Side-chain changes in a minibinder against SixA

The target was the phosphohistidine phosphatase SixA from Kangiella.

Target sequence: MRHGDAPYINGERQISETGHQQIKQMTRWFAEYLLKHETKLDTLLVSPVLRAQQTADTFEETLSSLVDYRWQRQTESLLSSESDPDMTIPYVEEATEGTTMLISHMPLVSHLWAGWLRGESQYFPTAAIGSLVFNKMNQSARKVSFHTPE

Starting minibinder sequence: SYERHIRVAVRAAARLAARELERAGGVDELRVTFPVPVLDDNGKPHILELDIDVRRRRADGGRLAIYDFDVTVRDEKGNTRKYKEHLEFYLN

Folding the sequences together gives this model.
């Protein structure tokens, strides 16, 4: 997931009211997506950058109101916008089990997507969620969906 | 925890080192170094230097690739931690 709309507010990039509504809408979609695929959220990995942390806060608040299960949230430096996707990819693969949400930035999320899908490029609008299934046995991924706020 | 994040980083870097060994071609051992940012328990970032010695061998008539890793993790103060890792893959 890319962070929500984040203009400068008081000299700092922060989630706007529009950004919070994007995240709430996308989180409602994500809860239905998990139900449809008969799974739950196990792990939430979040960039340390303020706008990603604020996205995670609204995401968690919204999801907690829709579901009765719990997940583990961790802040990961390798999800920051300046990270090398060649290190981030294997790190995320080792750091996760089950269904995992990543909250990060463009262009990194696009590079992670392309890395797992073997070169398929995708632009991520703010709050967009790209989902894929990673097969650890053959180290392959397939695209499941790509969803954007209205 | 910080120790858990370091172990995750070690395993991730080992997989990347194995990829670099295969990319180099024609060698069975490679030494590589990766800088990896890791947060401590207080959310403070540390840039760790991961020095990895990766060795490959084959078994089962060449169908099984076996990787052994010696990893030295060095912090900004020069303190070190040592890890051993092991990976096996069947090749098509």
């Amino acid at each position: 997931m890319r962070h929500g709309d984040a203009p400068y507010i008081n000299g700092e990039r922060q989630i706007s009211e529009t950004g919070h509504q994007q995240i709430k809408q996308m989180t409602r979609w994500f809860a239905e997506y998990l139900l449809k695929h008969e799974t739950k959220l196990d792990t939430l990995l979040v960039s340390p950058v303020l706008r990603a942390q604020q996205t995670a806060d609204t995401f968690e608040e919204t999801l907690s109101s829709l579901v009765d299960y719990r997940w583990q949230r961790q802040t990961e430096s390798l999800l920051s916008s300046e990270s090398d996707p060649d290190m981030t990819i294997p790190y995320v693969e080792e750091a996760t089990e089950g269904t995992t949400m990543l909250i990060s930035h463009m262009p990194l999320v696009s590079h992670l997507w392309a890395g797992w899908l073997r070169g398929e490029s995708q632009y991520f609008p703010t709050a967009a969620i790209g989902s894929l299934v990673f097969n650890k046995m053959n180290q392959s991924a397939r695209k499941v969906s790509f969803h954007t706020p209205e | 925890s910080y120790e858990r994040h370091i172990r995750v980083a070690v395993r991730a870097a080992a997989r990347l080192a194995a990829r670099e060994l295969e990319r180099a071609g024609g060698v069975d051992e490679l030494r590589v170094t990766f800088p990896v940012p890791v947060l401590d328990d207080n959310g403070k970032p540390h840039i760790l230097e991961l020095d990895i010695d990766v060795r490959r061998r084959r078994a089962d008539g060449g169908r099984l690739a076996i990787y052994d890793f010696d990893v030295t993790v060095r912090d900004e103060k020069g303190n070190t931690r040592k890890y051993k890792e092991h990976l096996e893959f069947y090749l098509n």

All structures and effects described here were predicted by computer, and none was confirmed by experiment.

The first variant, L50A, shortened a leucine on the binder's second strand that had no consistent contact with the target. Predicted affinity fell sharply, and the starting design remained the baseline. The binder could no longer be placed reliably on SixA. L50 may support the binder's own fold, in which case alanine would leave a gap in the packing.

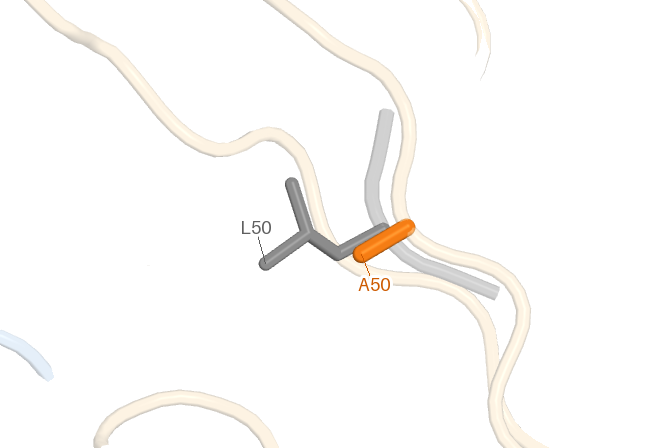
The binder's L50A substitution, with the old side chain in gray and the new one in orange; target residues, blue in the close-ups, are too distant to appear here. These views use one predicted model apiece and draw its polar contacts as dashes; some don't hold up in repeat predictions, and the text doesn't count them.

A12I put isoleucine on the binder's first helix, where alanine had rested against the target's P90 and Y91. The predicted effect was strongly negative. No convincing bound arrangement emerged, which suggests that the helix lay too close to those two rings to accommodate a large, branched side chain.

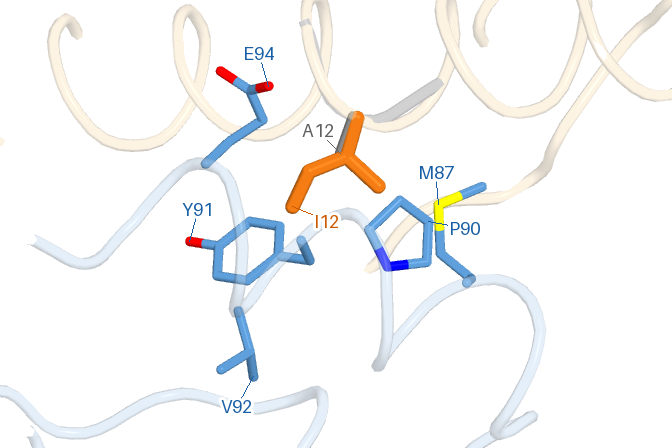
The A12I variant laid onto the earlier design's pose, with target residues M87, P90, Y91, V92 and E94.

P35H replaced a proline on the binder's first strand that made no lasting target contact. Predicted affinity rose, and this variant became the baseline. The histidine did not engage the target either, although the binder's L16 gained a contact with the target's P90. Proline restricts the backbone and lacks the amide hydrogen used in strand pairing, so removing it may have helped the sheet settle. The contacts alone did not establish a cause.

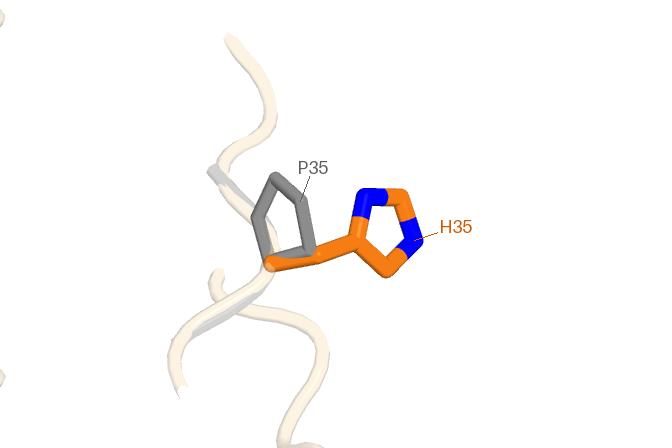
P35H on the binder, with no target residue near enough to be shown.

A12L exchanged the binder alanine lying against the target's P90 and Y91 for leucine. The result was a steep fall in predicted affinity, and the binder's placement became uncertain. Leucine branches farther from the backbone than isoleucine and generally suits helices, so bulk was the likelier problem in both cases.

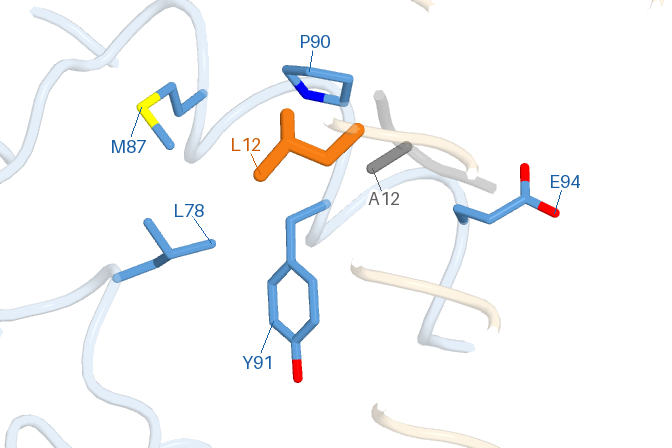
The binder's A12L substitution beside target residues L78, M87, P90, Y91 and E94.

One position along the binder's helix, A13L enlarged an alanine that only grazed the target's M87. Predicted affinity was essentially unchanged, and the substitution was not kept. The leucine packed against M87, and the binder's R15 gained a hydrogen bond to the backbone of the target's P90. However, R15 lost its packing against target E93, and binder L16 lost contact with target D86 and P90. The gains and losses may have canceled out.

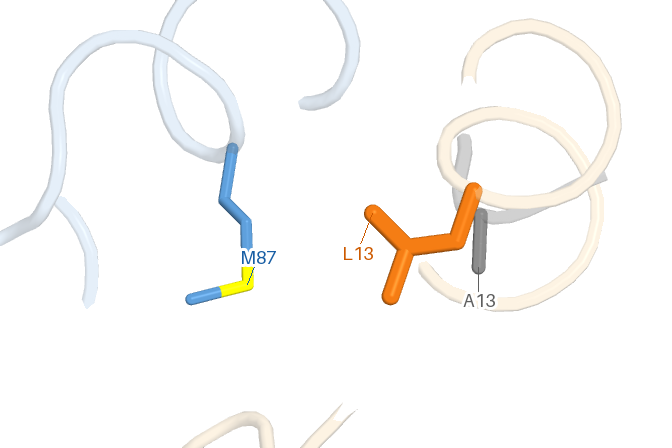
A13L on the binder, next to the target's M87.

R11E reversed the charge of a binder helix residue that lay against the target's E94 and formed a salt bridge with it. This had a large negative predicted effect, leaving no dependable model of the complex. Glutamate probably turned an attraction into a repulsion at an acidic patch of the target.

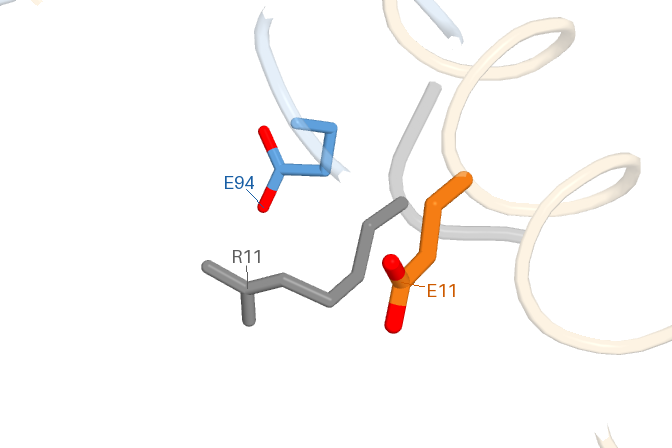
R11E on the binder, shown with the target's E94.

Near the start of the same helix, R4L replaced a binder arginine that donated a hydrogen bond to the target's Q74. Predicted affinity fell far below the baseline. Leucine found no stable partner, and the binder's L16 lost contact with the target's P90. This end of the helix appeared to need the reach and polarity of arginine, neither of which leucine could supply.

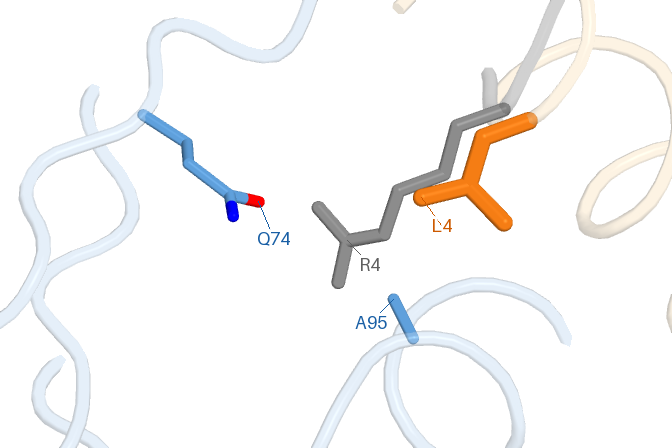
The binder's R4L substitution with target residues Q74 and A95.

V8F introduced an aromatic ring where the binder's helix had packed a valine against the target's Y91, E94 and A95. The predicted effect was about neutral, so valine stayed. Phenylalanine touched the same residues, suggesting that the site had room for a larger group but gained little from a flat ring.

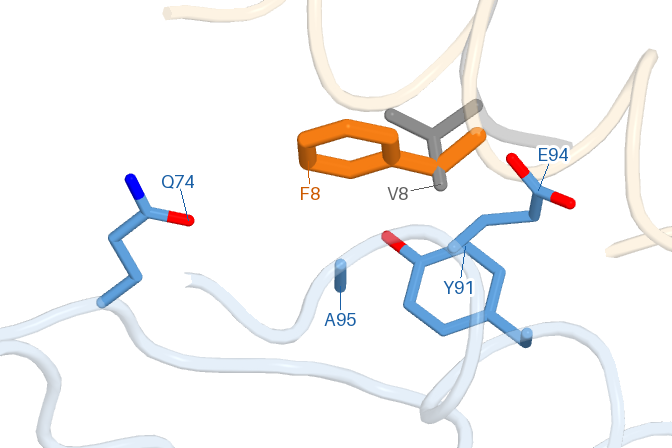
V8F on the binder, among target residues Q74, Y91, E94 and A95.

On the binder's first strand, F34W enlarged a ring that sat against the target's M87. Predicted affinity dropped heavily. Tryptophan still contacted M87, and binder V36 gained a contact with target L78, but binder L16 came away from target D86 and P90. The double ring may have crowded its neighbors. A13L had lost the same L16 contacts at no clear cost, so those losses alone did not explain the fall.

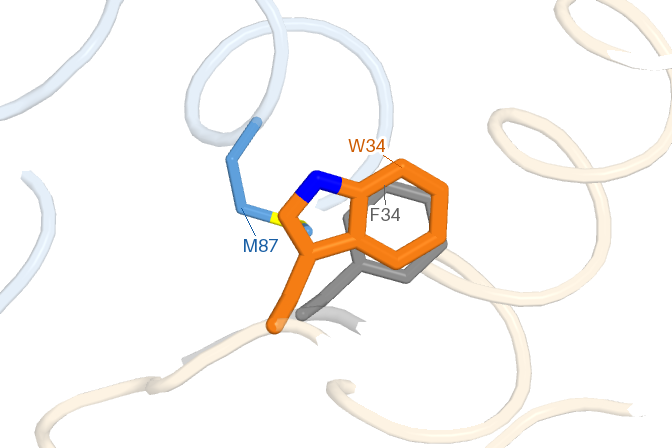
The binder's F34W substitution alongside the target's M87.

A12V added two methyl groups to the binder alanine facing the target's P90 and Y91. The predicted effect was severely negative, and the binder had no well-defined position on the target. Valine, leucine and isoleucine had now all behaved alike, which pointed to a space with little room for more than alanine's single methyl.

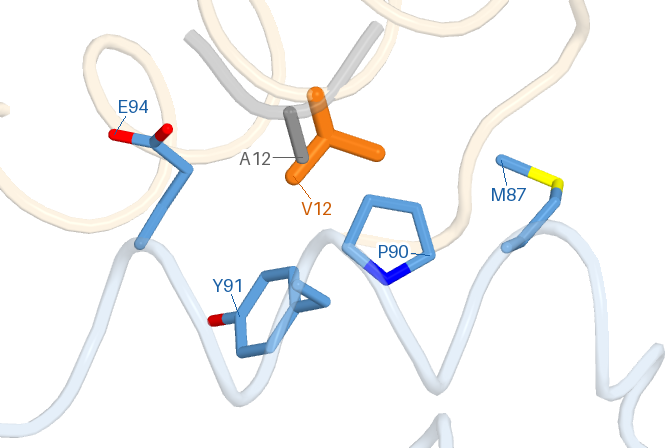
A12V on the binder, with target residues M87, P90, Y91 and E94.

V8I added one carbon to the binder valine that touched the target's Y91, E94 and A95. The predicted effect was positive, and V8I joined P35H in the baseline. Isoleucine kept the same partners. It may have filled the space between them more snugly than valine, with a more suitable shape than phenylalanine, though the contacts did not distinguish the three side chains.

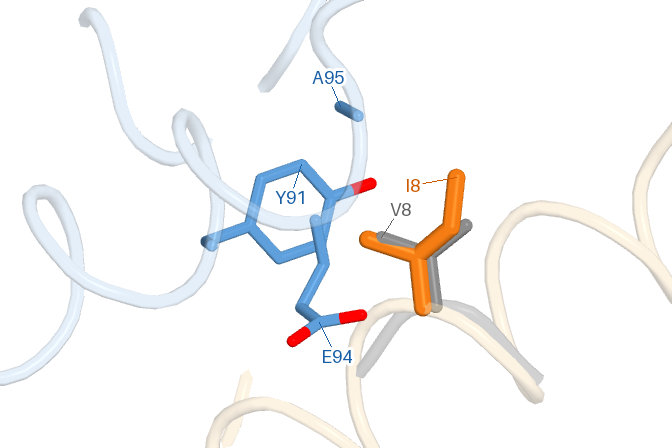
The binder's V8I substitution beside target residues Y91, E94 and A95.

E49R swapped a negative charge for a positive one on the binder's second strand, at a position with no regular target contact. Predicted affinity hardly moved, and the baseline kept its glutamate. Arginine also stayed out of the interface, presumably too far from the target's acidic residues for its charge to matter.

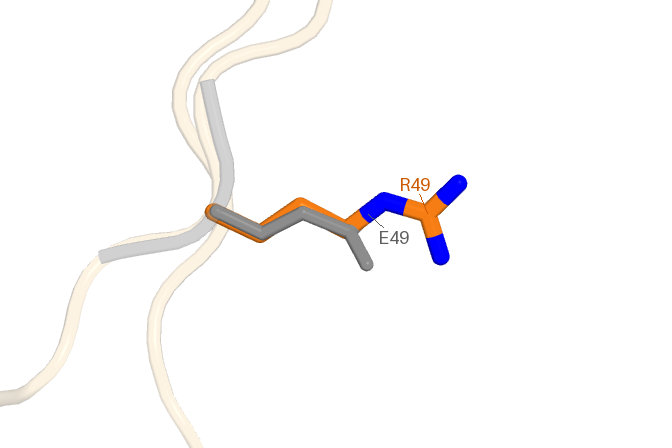
E49R on the binder, with no target residue within drawing distance.

R15S shortened a binder helix arginine that lay across the target's P90, E93 and E94 and formed salt bridges with both glutamates. A large fall in predicted affinity followed. Serine merely brushed P90. Arginine had probably done two jobs, packing with its long stem and pairing charges with its tip, and a short, neutral side chain could take over neither.

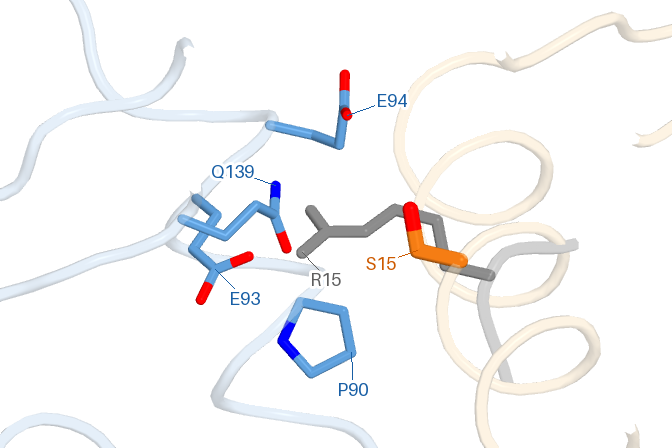
The binder's R15S substitution with target residues P90, E93, E94 and Q139.

H5R changed a histidine early in the binder's helix that was hydrogen bonded to the target's E76. Predicted affinity rose, making P35H/V8I/H5R the baseline. Arginine formed a salt bridge with E76 and hydrogen bonds to the target's Q74 and the backbone of its T75. Its greater length, dependable positive charge and multiple hydrogen bond donors likely suited this polar strand better than histidine did.

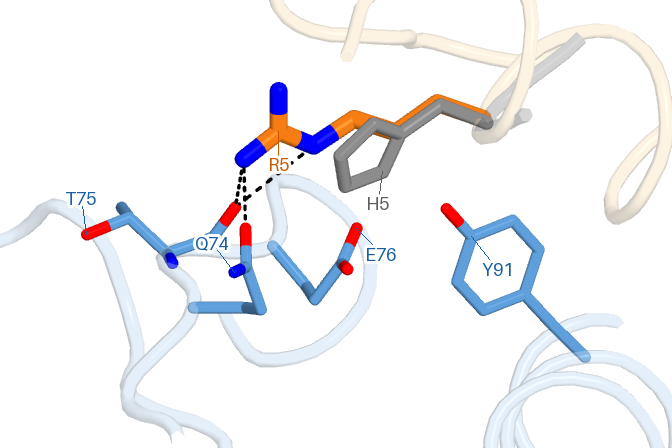
H5R on the binder, near target residues Q74, T75, E76 and Y91.

F34Y added a hydroxyl to the ring on the binder's first strand that contacted the target's M87. There was no appreciable predicted effect, and phenylalanine was retained. Tyrosine preserved the contact and binder A13 now packed against M87 too, while binder L16 lost touch with target P90. Taken with F34W, this suggested that the site accepted a single ring more readily than a double one.

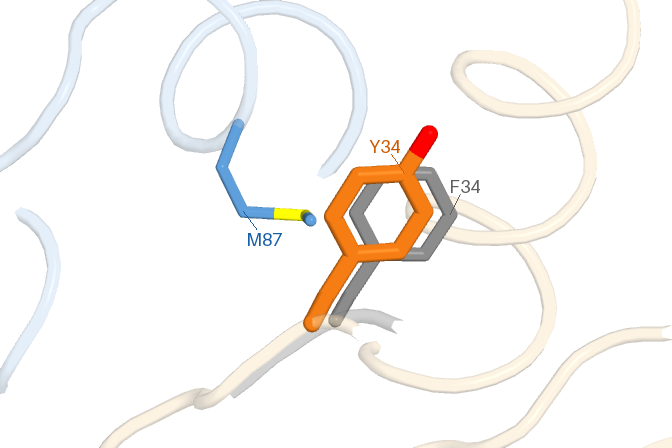
F34Y on the binder, shown with the target's M87.

A13M placed a long, flexible side chain on the binder's helix, where alanine made only glancing contact with the target's M87. Predicted affinity stayed roughly level, and the baseline was left as it was. Methionine packed against M87, but binder R4 lost a hydrogen bond to the backbone of target A95, and target D86 lost both its packing with binder L16 and its salt bridge with binder R19. As with leucine here, closer contact with M87 seemed to be offset elsewhere.

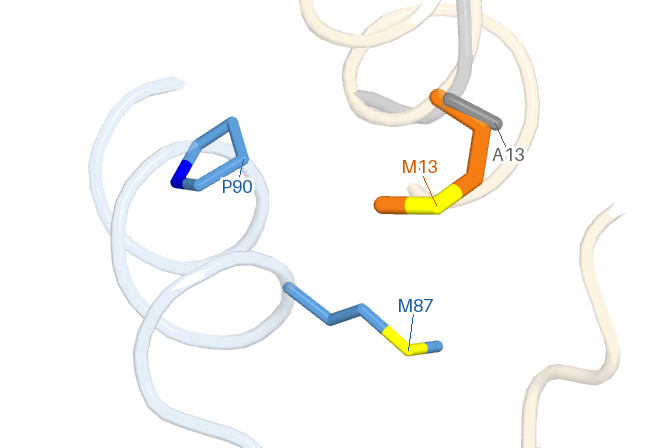
The binder's A13M substitution with target residues M87 and P90.

The best design overall was H5R/V8I/P35H. Its predicted affinity was far above that of the starting design, and its interface was modelled with confidence.

Final sequence: SYERRIRIAVRAAARLAARELERAGGVDELRVTFHVPVLDDNGKPHILELDIDVRRRRADGGRLAIYDFDVTVRDEKGNTRKYKEHLEFYLN

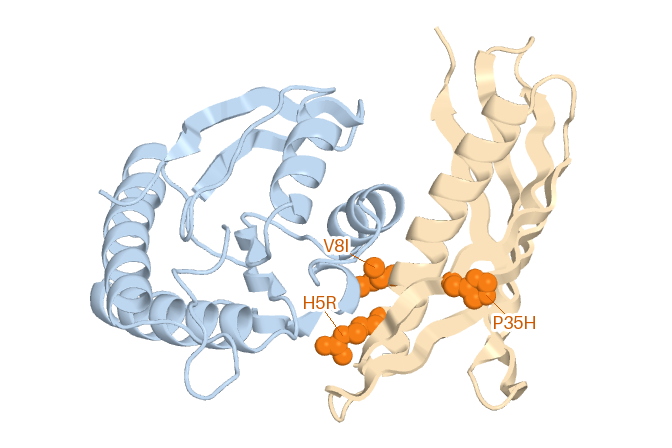
The whole final complex, with the target in pale blue, the binder in pale orange and the side chains changed by H5R/V8I/P35H as orange spheres.

Against this face of SixA, the predictions favored a binder helix with closely fitted nonpolar residues flanked by arginines. Binder position 12, against the target's P90 and Y91, needed to stay as small as alanine, while position 8, against the target's Y91, E94 and A95, did best with isoleucine. Binder R11 and R15 paired with the acidic patch formed by the target's E93 and E94, and R15 also hydrogen bonded to target Q139 in the final model. Arginine was likewise preferred at binder position 5, along target Q74 to E76, and at position 4, which ended up bonded to the backbone of target A95.

Over the target's M87, the predictions favored phenylalanine or tyrosine at binder position 34. The binder's A9, L16, R19, V36, P37 and L39 completed the interface but were never varied, so their preferences remained unknown. Away from the contact surface, histidine was preferred to proline at binder position 35, and leucine to alanine at position 50.

The binder changes to avoid, by these predictions, were added bulk at position 12, tryptophan at 34, and loss of the arginine at 4, 11 or 15. Larger side chains at position 13 reached the target's M87 without raising predicted affinity, so a new contact is best judged together with whatever is lost around it.